Interviewer: The site on this bacterial HIT domain-containing protein mixes nonpolar side chains with acidic ones, across helices and loops. How does a minibinder cover such a surface without stranding polar groups away from water?

The target sequence is MNQSCLTCELIARRDAAQAPAWDNIHRTAHWDLVHSYNTSLPGWLVLVARRHIEAIDELTDEEAAELGVLLRRASAALREVVGCAKTYVCQFAEQAEHPHVHFHVIPRMTDQPAERRGPAVFGYLGVPEDERLSDELMNAIATQVRRTF

The starting binder is RKFRIKAVYVSDNATEEFFDYLRELYRVVSGRNKGIFTRGELSYFMRQAEREAEKQGVTVSFEYEEVR

A model of the two together, with the target as the first chain:
Amino acid sequence: MNQSCLTCELIARRDAAQAPAWDNIHRTAHWDLVHSYNTSLPGWLVLVARRHIEAIDELTDEEAAELGVLLRRASAALREVVGCAKTYVCQFAEQAEHPHVHFHVIPRMTDQPAERRGPAVFGYLGVPEDERLSDELMNAIATQVRRTF
Amino acid sequence: RKFRIKAVYVSDNATEEFFDYLRELYRVVSGRNKGIFTRGELSYFMRQAEREAEKQGVTVSFEYEEVR
Repeated sequence: MNQSCLTCELIARRDAAQAPAWDNIHRTAHWDLVHSYNTSLPGWLVLVARRHIEAIDELTDEEAAELGVLLRRASAALREVVGCAKTYVCQFAEQAEHPHVHFHVIPRMTDQPAERRGPAVFGYLGVPEDERLSDELMNAIATQVRRTF
Repeated sequence: RKFRIKAVYVSDNATEEFFDYLRELYRVVSGRNKGIFTRGELSYFMRQAEREAEKQGVTVSFEYEEVR
């Protein structure tokens, strides 16, 4: 089996109520909100389409309408929970074997170094395991974010 | 880059409630007594500590250093 569809497996685990808090912040008819697991930046959220689609032009009007509201709410939650100055919102889905649509909602902290701003913020993602946030911290943030919904 | 906290300064009016909060926050953020923080973890720890201090009417500040 190819690991390109881990997103679908995680969705199935949420369906089965088996996901940890960080991987199950908020769920709507069309989207799952989670904390990224491979980051060193507290509050890096991901909004995942529940339907397996590979480009945003494949969204239904209902999915797209829900998306805008959820991006705003996730950004507001981060301002409250982690105290960021703003958020970055972006969608790439660049993995060749796993292009499942997901949106990053990334806190830009007031004290964040200039060399980690804009596109360079991705230096906080895909970090070695010893730089990843602990499960306990991700769960704590997720619980606080969930309370804002 | 990694950091450790060298000192925490808390105003004299703080009670056990604040110190209990700090202790639990430290455990959660640094992961089971590691005491070593990434920059993001350190920033989160200090900001949450400051928010709780404000809520309780106390002051808190930190000294930290980079670990190589």

Designer: We can compare variants, each against the best design so far, the incumbent. All structures and binding effects here are computed, with nothing measured in an assay.

Interviewer: What does Tyr44→Asp + Arg51→Glu do in the binder's second helix?

Designer: Tyr44 lies against target Pro42, Val82, Leu137 and Ile141 and hydrogen-bonds to Gln144, while Arg51 bonds to the target backbone at Glu80 and Val81. The variant is predicted to bind far worse. No reliable pose emerges. Carboxylates probably suit neither a nonpolar patch nor backbone carbonyls, though the two effects are inseparable here.

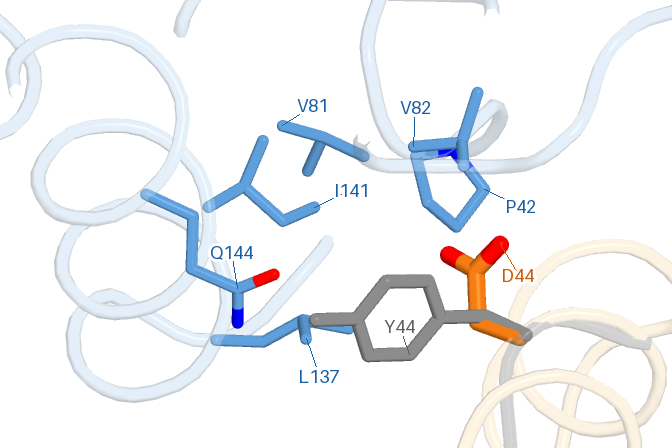
Tyr44→Asp laid onto the earlier pose, with the old side chain gray, the new one orange, and target Pro42, Val81, Val82, Leu137, Ile141 and Gln144 blue. In every panel, a dashed line is a polar contact in that particular model; the text follows the consensus of the predictions, so the two can differ.

Interviewer: And Tyr44→Gln alone, on that same patch?

Designer: Predicted binding is again far worse, with no settled placement. Glutamine is neutral and can hydrogen-bond, so the missing ingredient is probably the ring's broad nonpolar face.

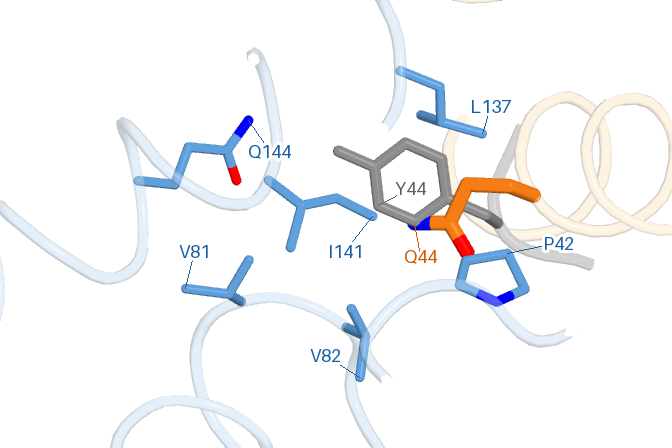
Tyr44→Gln with target Pro42, Val81, Val82, Leu137, Ile141 and Gln144.

Interviewer: In the binder's first helix, Val29 rests against target Leu137. What about Val29→Ser?

Designer: It is predicted to bind better and becomes the incumbent. Serine only grazes Leu137, but binder Glu41 now reaches that leucine and hydrogen-bonds to target Ser134, although contacts with target Asp111 and Val82 lapse. A smaller residue may let the helices settle differently.

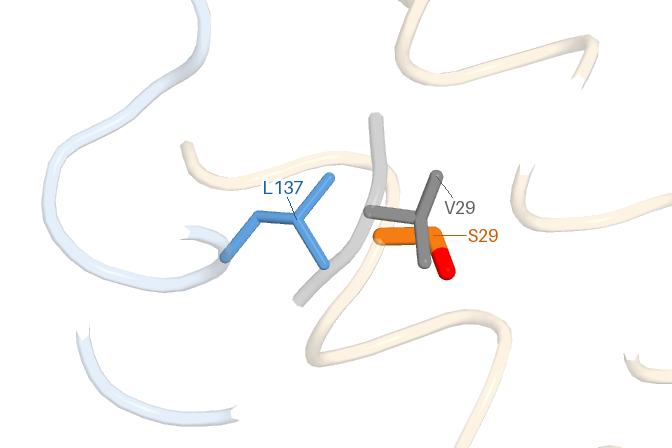
Val29→Ser beside target Leu137.

Interviewer: Given that light touch on target Leu137, how does Ser29→Leu fare?

Designer: The model expects far worse binding and finds no dependable pose. With serine ahead of valine too, this position seems short of room.

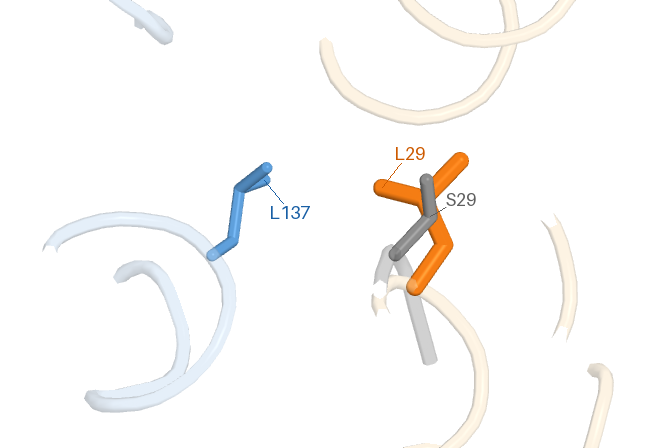
Ser29→Leu beside target Leu137.

Interviewer: What about Val28→Leu + Glu41→Asp?

Designer: Both original residues touch target Leu137, and Glu41 bonds to the side chain and backbone of target Ser134. This pair is predicted to bind far worse. Its placement is uncertain. Leucine may crowd the interface, or aspartate may fall short of the serine, but neither is isolated.

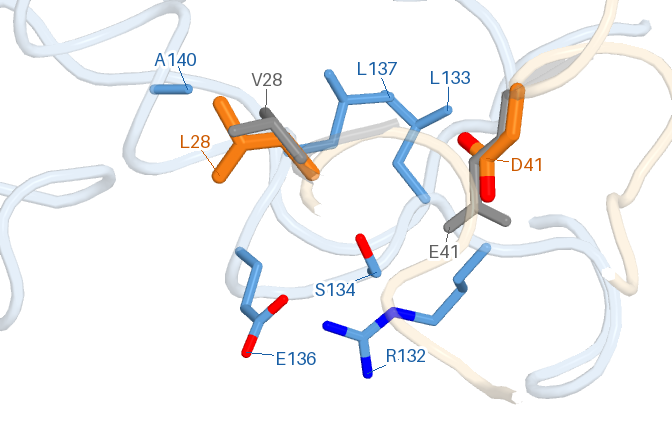
Val28→Leu + Glu41→Asp with target Arg132, Leu133, Ser134, Glu136, Leu137 and Ala140.

Interviewer: And Thr38→Tyr + Glu41→Met?

Designer: Thr38, in a binder loop, leans on target Glu131, while Glu41 holds target Ser134 and Leu137. Modelled binding is far worse. Tyr38 adds a hydrogen bond to target Asp130, but Met41 only rests on target Leu133, and binder Gln48 loses its bond to target Val81. Giving up the serine bonds plausibly contributes.

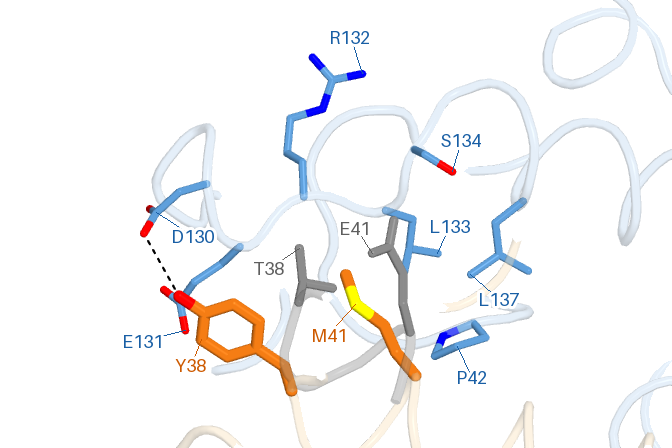
Thr38→Tyr + Glu41→Met with target Pro42, Asp130 through Ser134, and Leu137.

Interviewer: What does Thr38→Tyr do by itself, at that contact with target Glu131?

Designer: It is predicted to bind worse. The tyrosine keeps that contact and bonds to the backbone of target Asp130, but binder Glu41 loses its bond to the side chain of target Ser134. The ring may nudge the binder out of register. The smaller penalty suggests that methionine added harm in the pair.

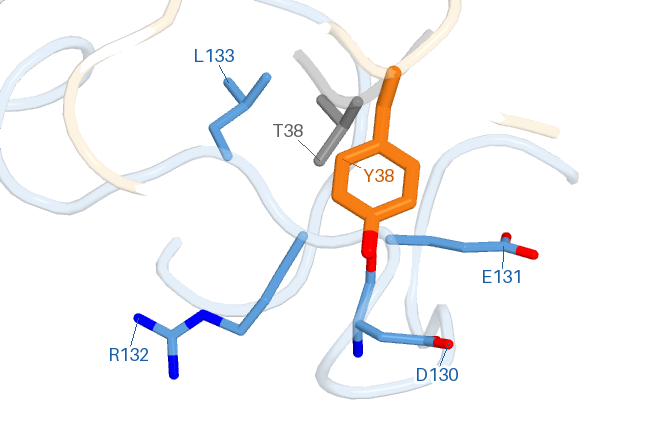
Thr38→Tyr with target Asp130, Glu131, Arg132 and Leu133.

Interviewer: Binder Tyr44 now covers target Pro42, Leu137 and Ile141. What happens with Tyr44→Arg?

Designer: The prediction is far worse binding, without a trustworthy pose. Despite its length, arginine probably cannot replace the ring, since burying a charge among nonpolar groups is costly.

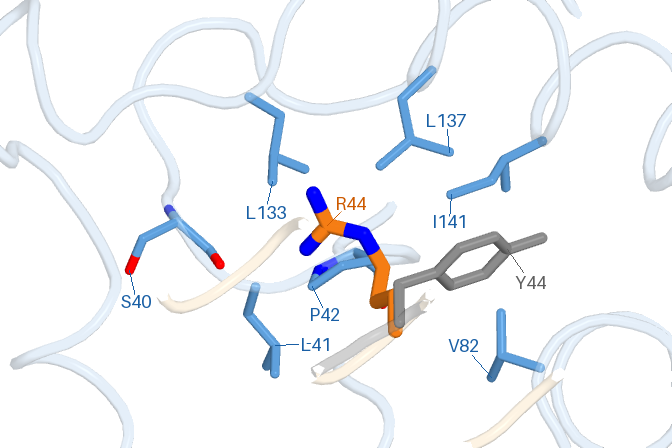
Tyr44→Arg laid onto the earlier pose, with target Ser40, Leu41, Pro42, Val82, Leu133, Leu137 and Ile141.

Interviewer: Arg27, in the binder's first helix, forms a salt bridge with target Glu136. What about Arg27→Pro?

Designer: Predicted binding is better, so proline joins Ser29 in the incumbent. It has no lasting target contact, while binder Tyr44 regains target Val82. Proline usually disturbs helices and might reshape this one usefully; the salt bridge appears dispensable.

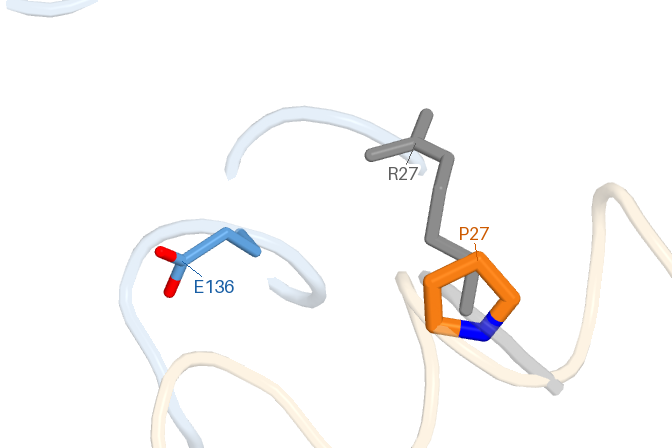
Arg27→Pro near target Glu136.

Interviewer: And Arg32→Gly, at a binder loop residue that pairs with target Asp135?

Designer: It is predicted to bind about the same, and the incumbent stays. Glycine brushes target Glu136; elsewhere, contact with target Leu133 appears and Tyr44 lets go of target Val82. This salt bridge probably contributes little overall.

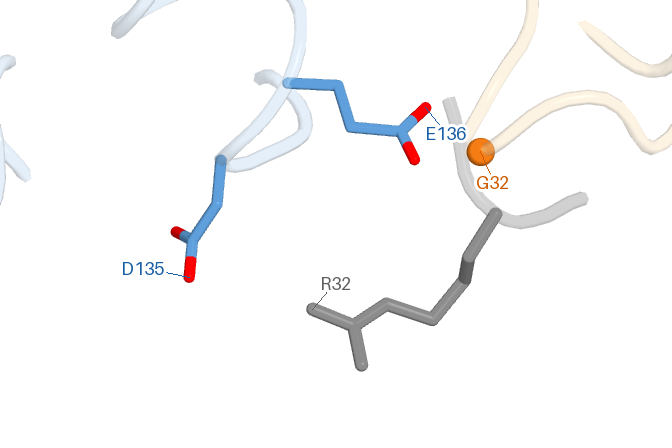
Arg32→Gly near target Asp135 and Glu136.

Interviewer: Binder Lys2, in a loop, just skims target Asp130. How does Lys2→Leu compare?

Designer: Computed binding is far worse. Leucine skims the same aspartate, and binder Val28 loses target Leu137. The contacts hardly explain so large a drop, though lysine may offer longer-range attraction to this acidic stretch.

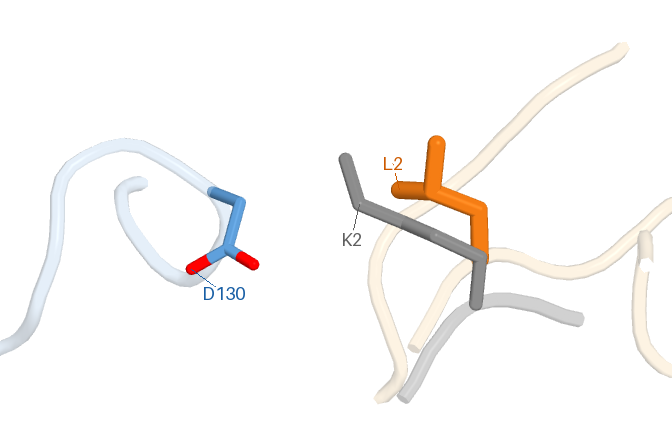
Lys2→Leu near target Asp130.

Interviewer: What about Gly40→Leu, where the binder's second helix lightly meets target Ser40 and Pro42?

Designer: That variant is expected to bind worse. Leucine nestles against target Ser40 and Tyr124, but binder Val28 loses target Leu137. Added bulk may make one contact by prying another apart.

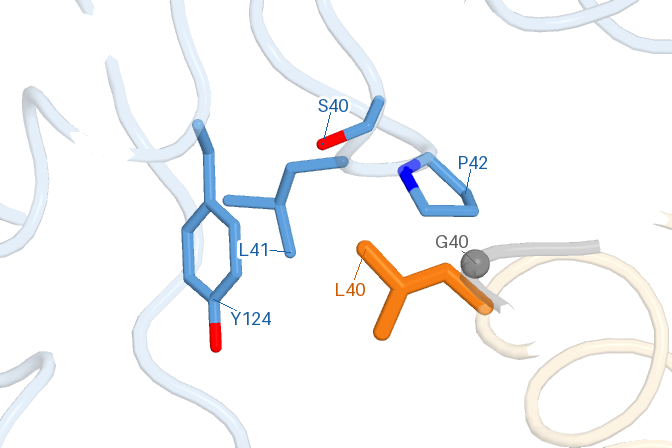
Gly40→Leu with target Ser40, Leu41, Pro42 and Tyr124.

Interviewer: And Lys2→Trp + Ser29→Trp, replacing faint contacts with target Asp130 and Leu137?

Designer: Together they are predicted to bind far worse. Trp2 lies against the aspartate, while Trp29 finds no stable partner. Lost charge at position 2 and bulk at 29 both fit earlier variants, and either could be responsible.

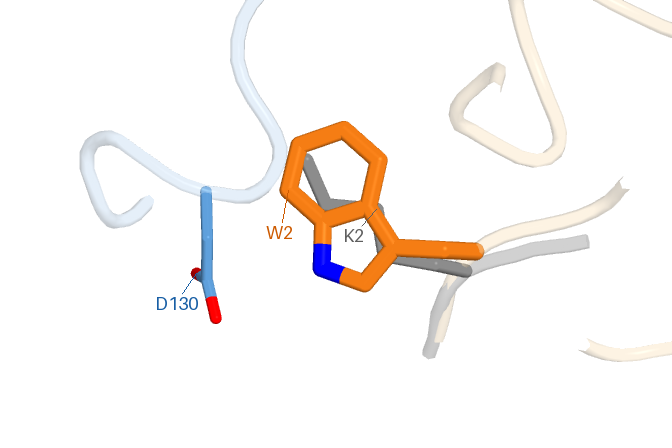
Lys2→Trp beside target Asp130.

Interviewer: What comes of Arg32→Gly + Ser43→Glu?

Designer: Arg32 pairs with target Asp135, and Ser43, in the binder's second helix, has no persistent partner. The combination is predicted to bind better, and both mutations are kept. The Gly32 backbone bonds to target Glu136, and binder Arg51 adds a bond to the backbone of target Arg79. Since glycine alone was neutral, Glu43 seems to matter, alone or with it. It makes no steady contact, so the mechanism is unclear.

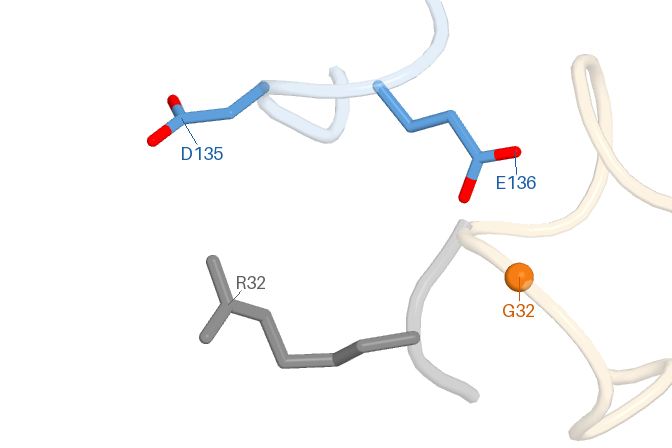
Arg32→Gly with target Asp135 and Glu136.

Interviewer: Binder Arg51 now bonds to the target backbone at Arg79, Glu80 and Val81 and rests on Gly83. What does Arg51→Leu do?

Designer: Binding comes out far worse in the prediction. Leucine scarcely reaches target Gly83, and its side chain cannot donate hydrogen bonds, which likely explains the loss.

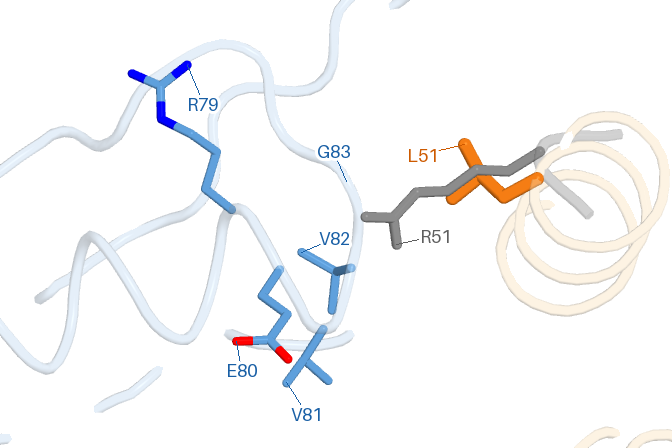
Arg51→Leu with target Arg79 through Gly83.

Interviewer: And Arg51→Tyr, facing the same stretch of backbone?

Designer: It too is predicted to bind far worse. Tyrosine keeps no consistent target contact. One hydroxyl presumably cannot replace a charged group that engages several carbonyls at a helix end.

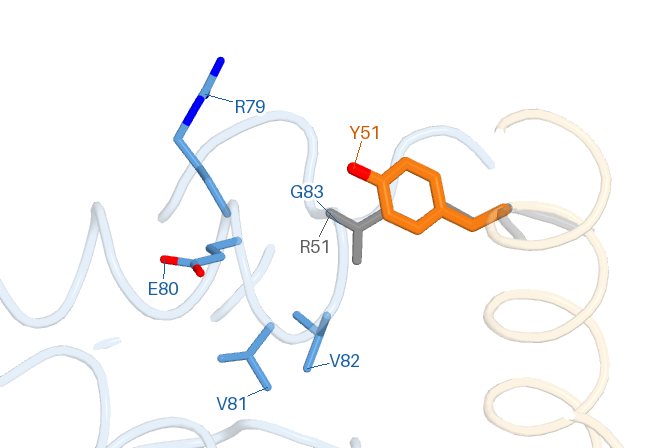
Arg51→Tyr with target Arg79 through Gly83.

Interviewer: Binder Pro27 now grazes target Glu136. What about Pro27→Tyr?

Designer: The model predicts better binding, making this the incumbent. Tyr27 has no steady target partner, but binder Val28 gains a backbone-to-backbone hydrogen bond with target Leu137 and contact with Ala140, and Tyr44 recovers target Val82. As with proline, the benefit looks indirect, perhaps through how the first helix sits.

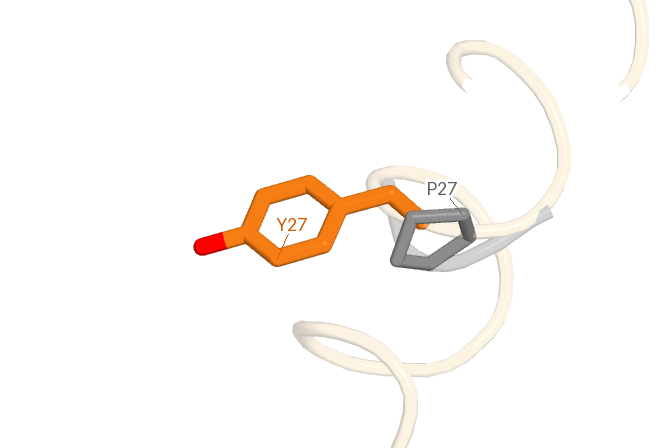
Pro27→Tyr, with no target residue close enough to be drawn.

Interviewer: Which design is best overall?

Designer: The one carrying Arg27→Tyr + Val29→Ser + Arg32→Gly + Ser43→Glu. It is predicted to bind far better than the start, with a confidently modelled interface.

Its sequence is RKFRIKAVYVSDNATEEFFDYLRELYYVSSGGNKGIFTRGELEYFMRQAEREAEKQGVTVSFEYEEVR

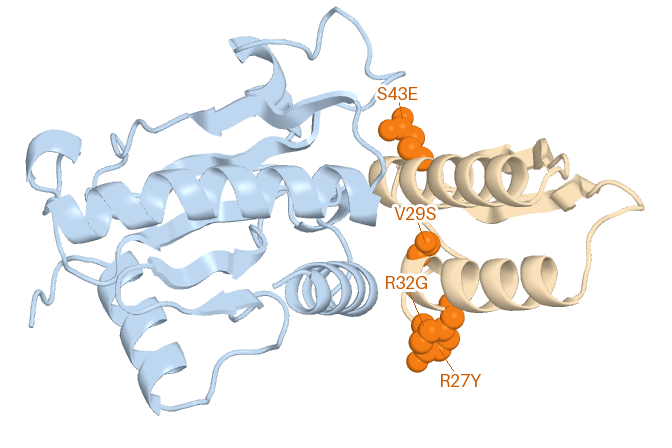
The final complex, with the target pale blue, the binder pale orange and side chains that differ from the start as orange spheres.

Interviewer: What does this target want from a binder?

Designer: The predictions favor an interface carried by the binder's second helix: an aromatic Tyr44 over target Pro42, Val82, Leu137 and Ile141, and Arg51 donating hydrogen bonds to the target backbone at Glu80 and Val81. Glu41 seems to need its reach and polarity for target Ser134, though it changes only in paired mutations. Binder Arg47 pairs with target Asp111, and Gln48 bonds to the backbone of target Val82, but neither is varied.

Around that core, they favor binder Val28 close to target Leu137 and Ala140, a positive Lys2, and small residues at 29, 38 and 40. Tyr27, and Gly32 together with Glu43, appear to help largely indirectly. They disfavor trading the ring at 44 for a polar or charged chain, removing the arginine at 51, and adding bulk that gains a local contact at the expense of existing ones.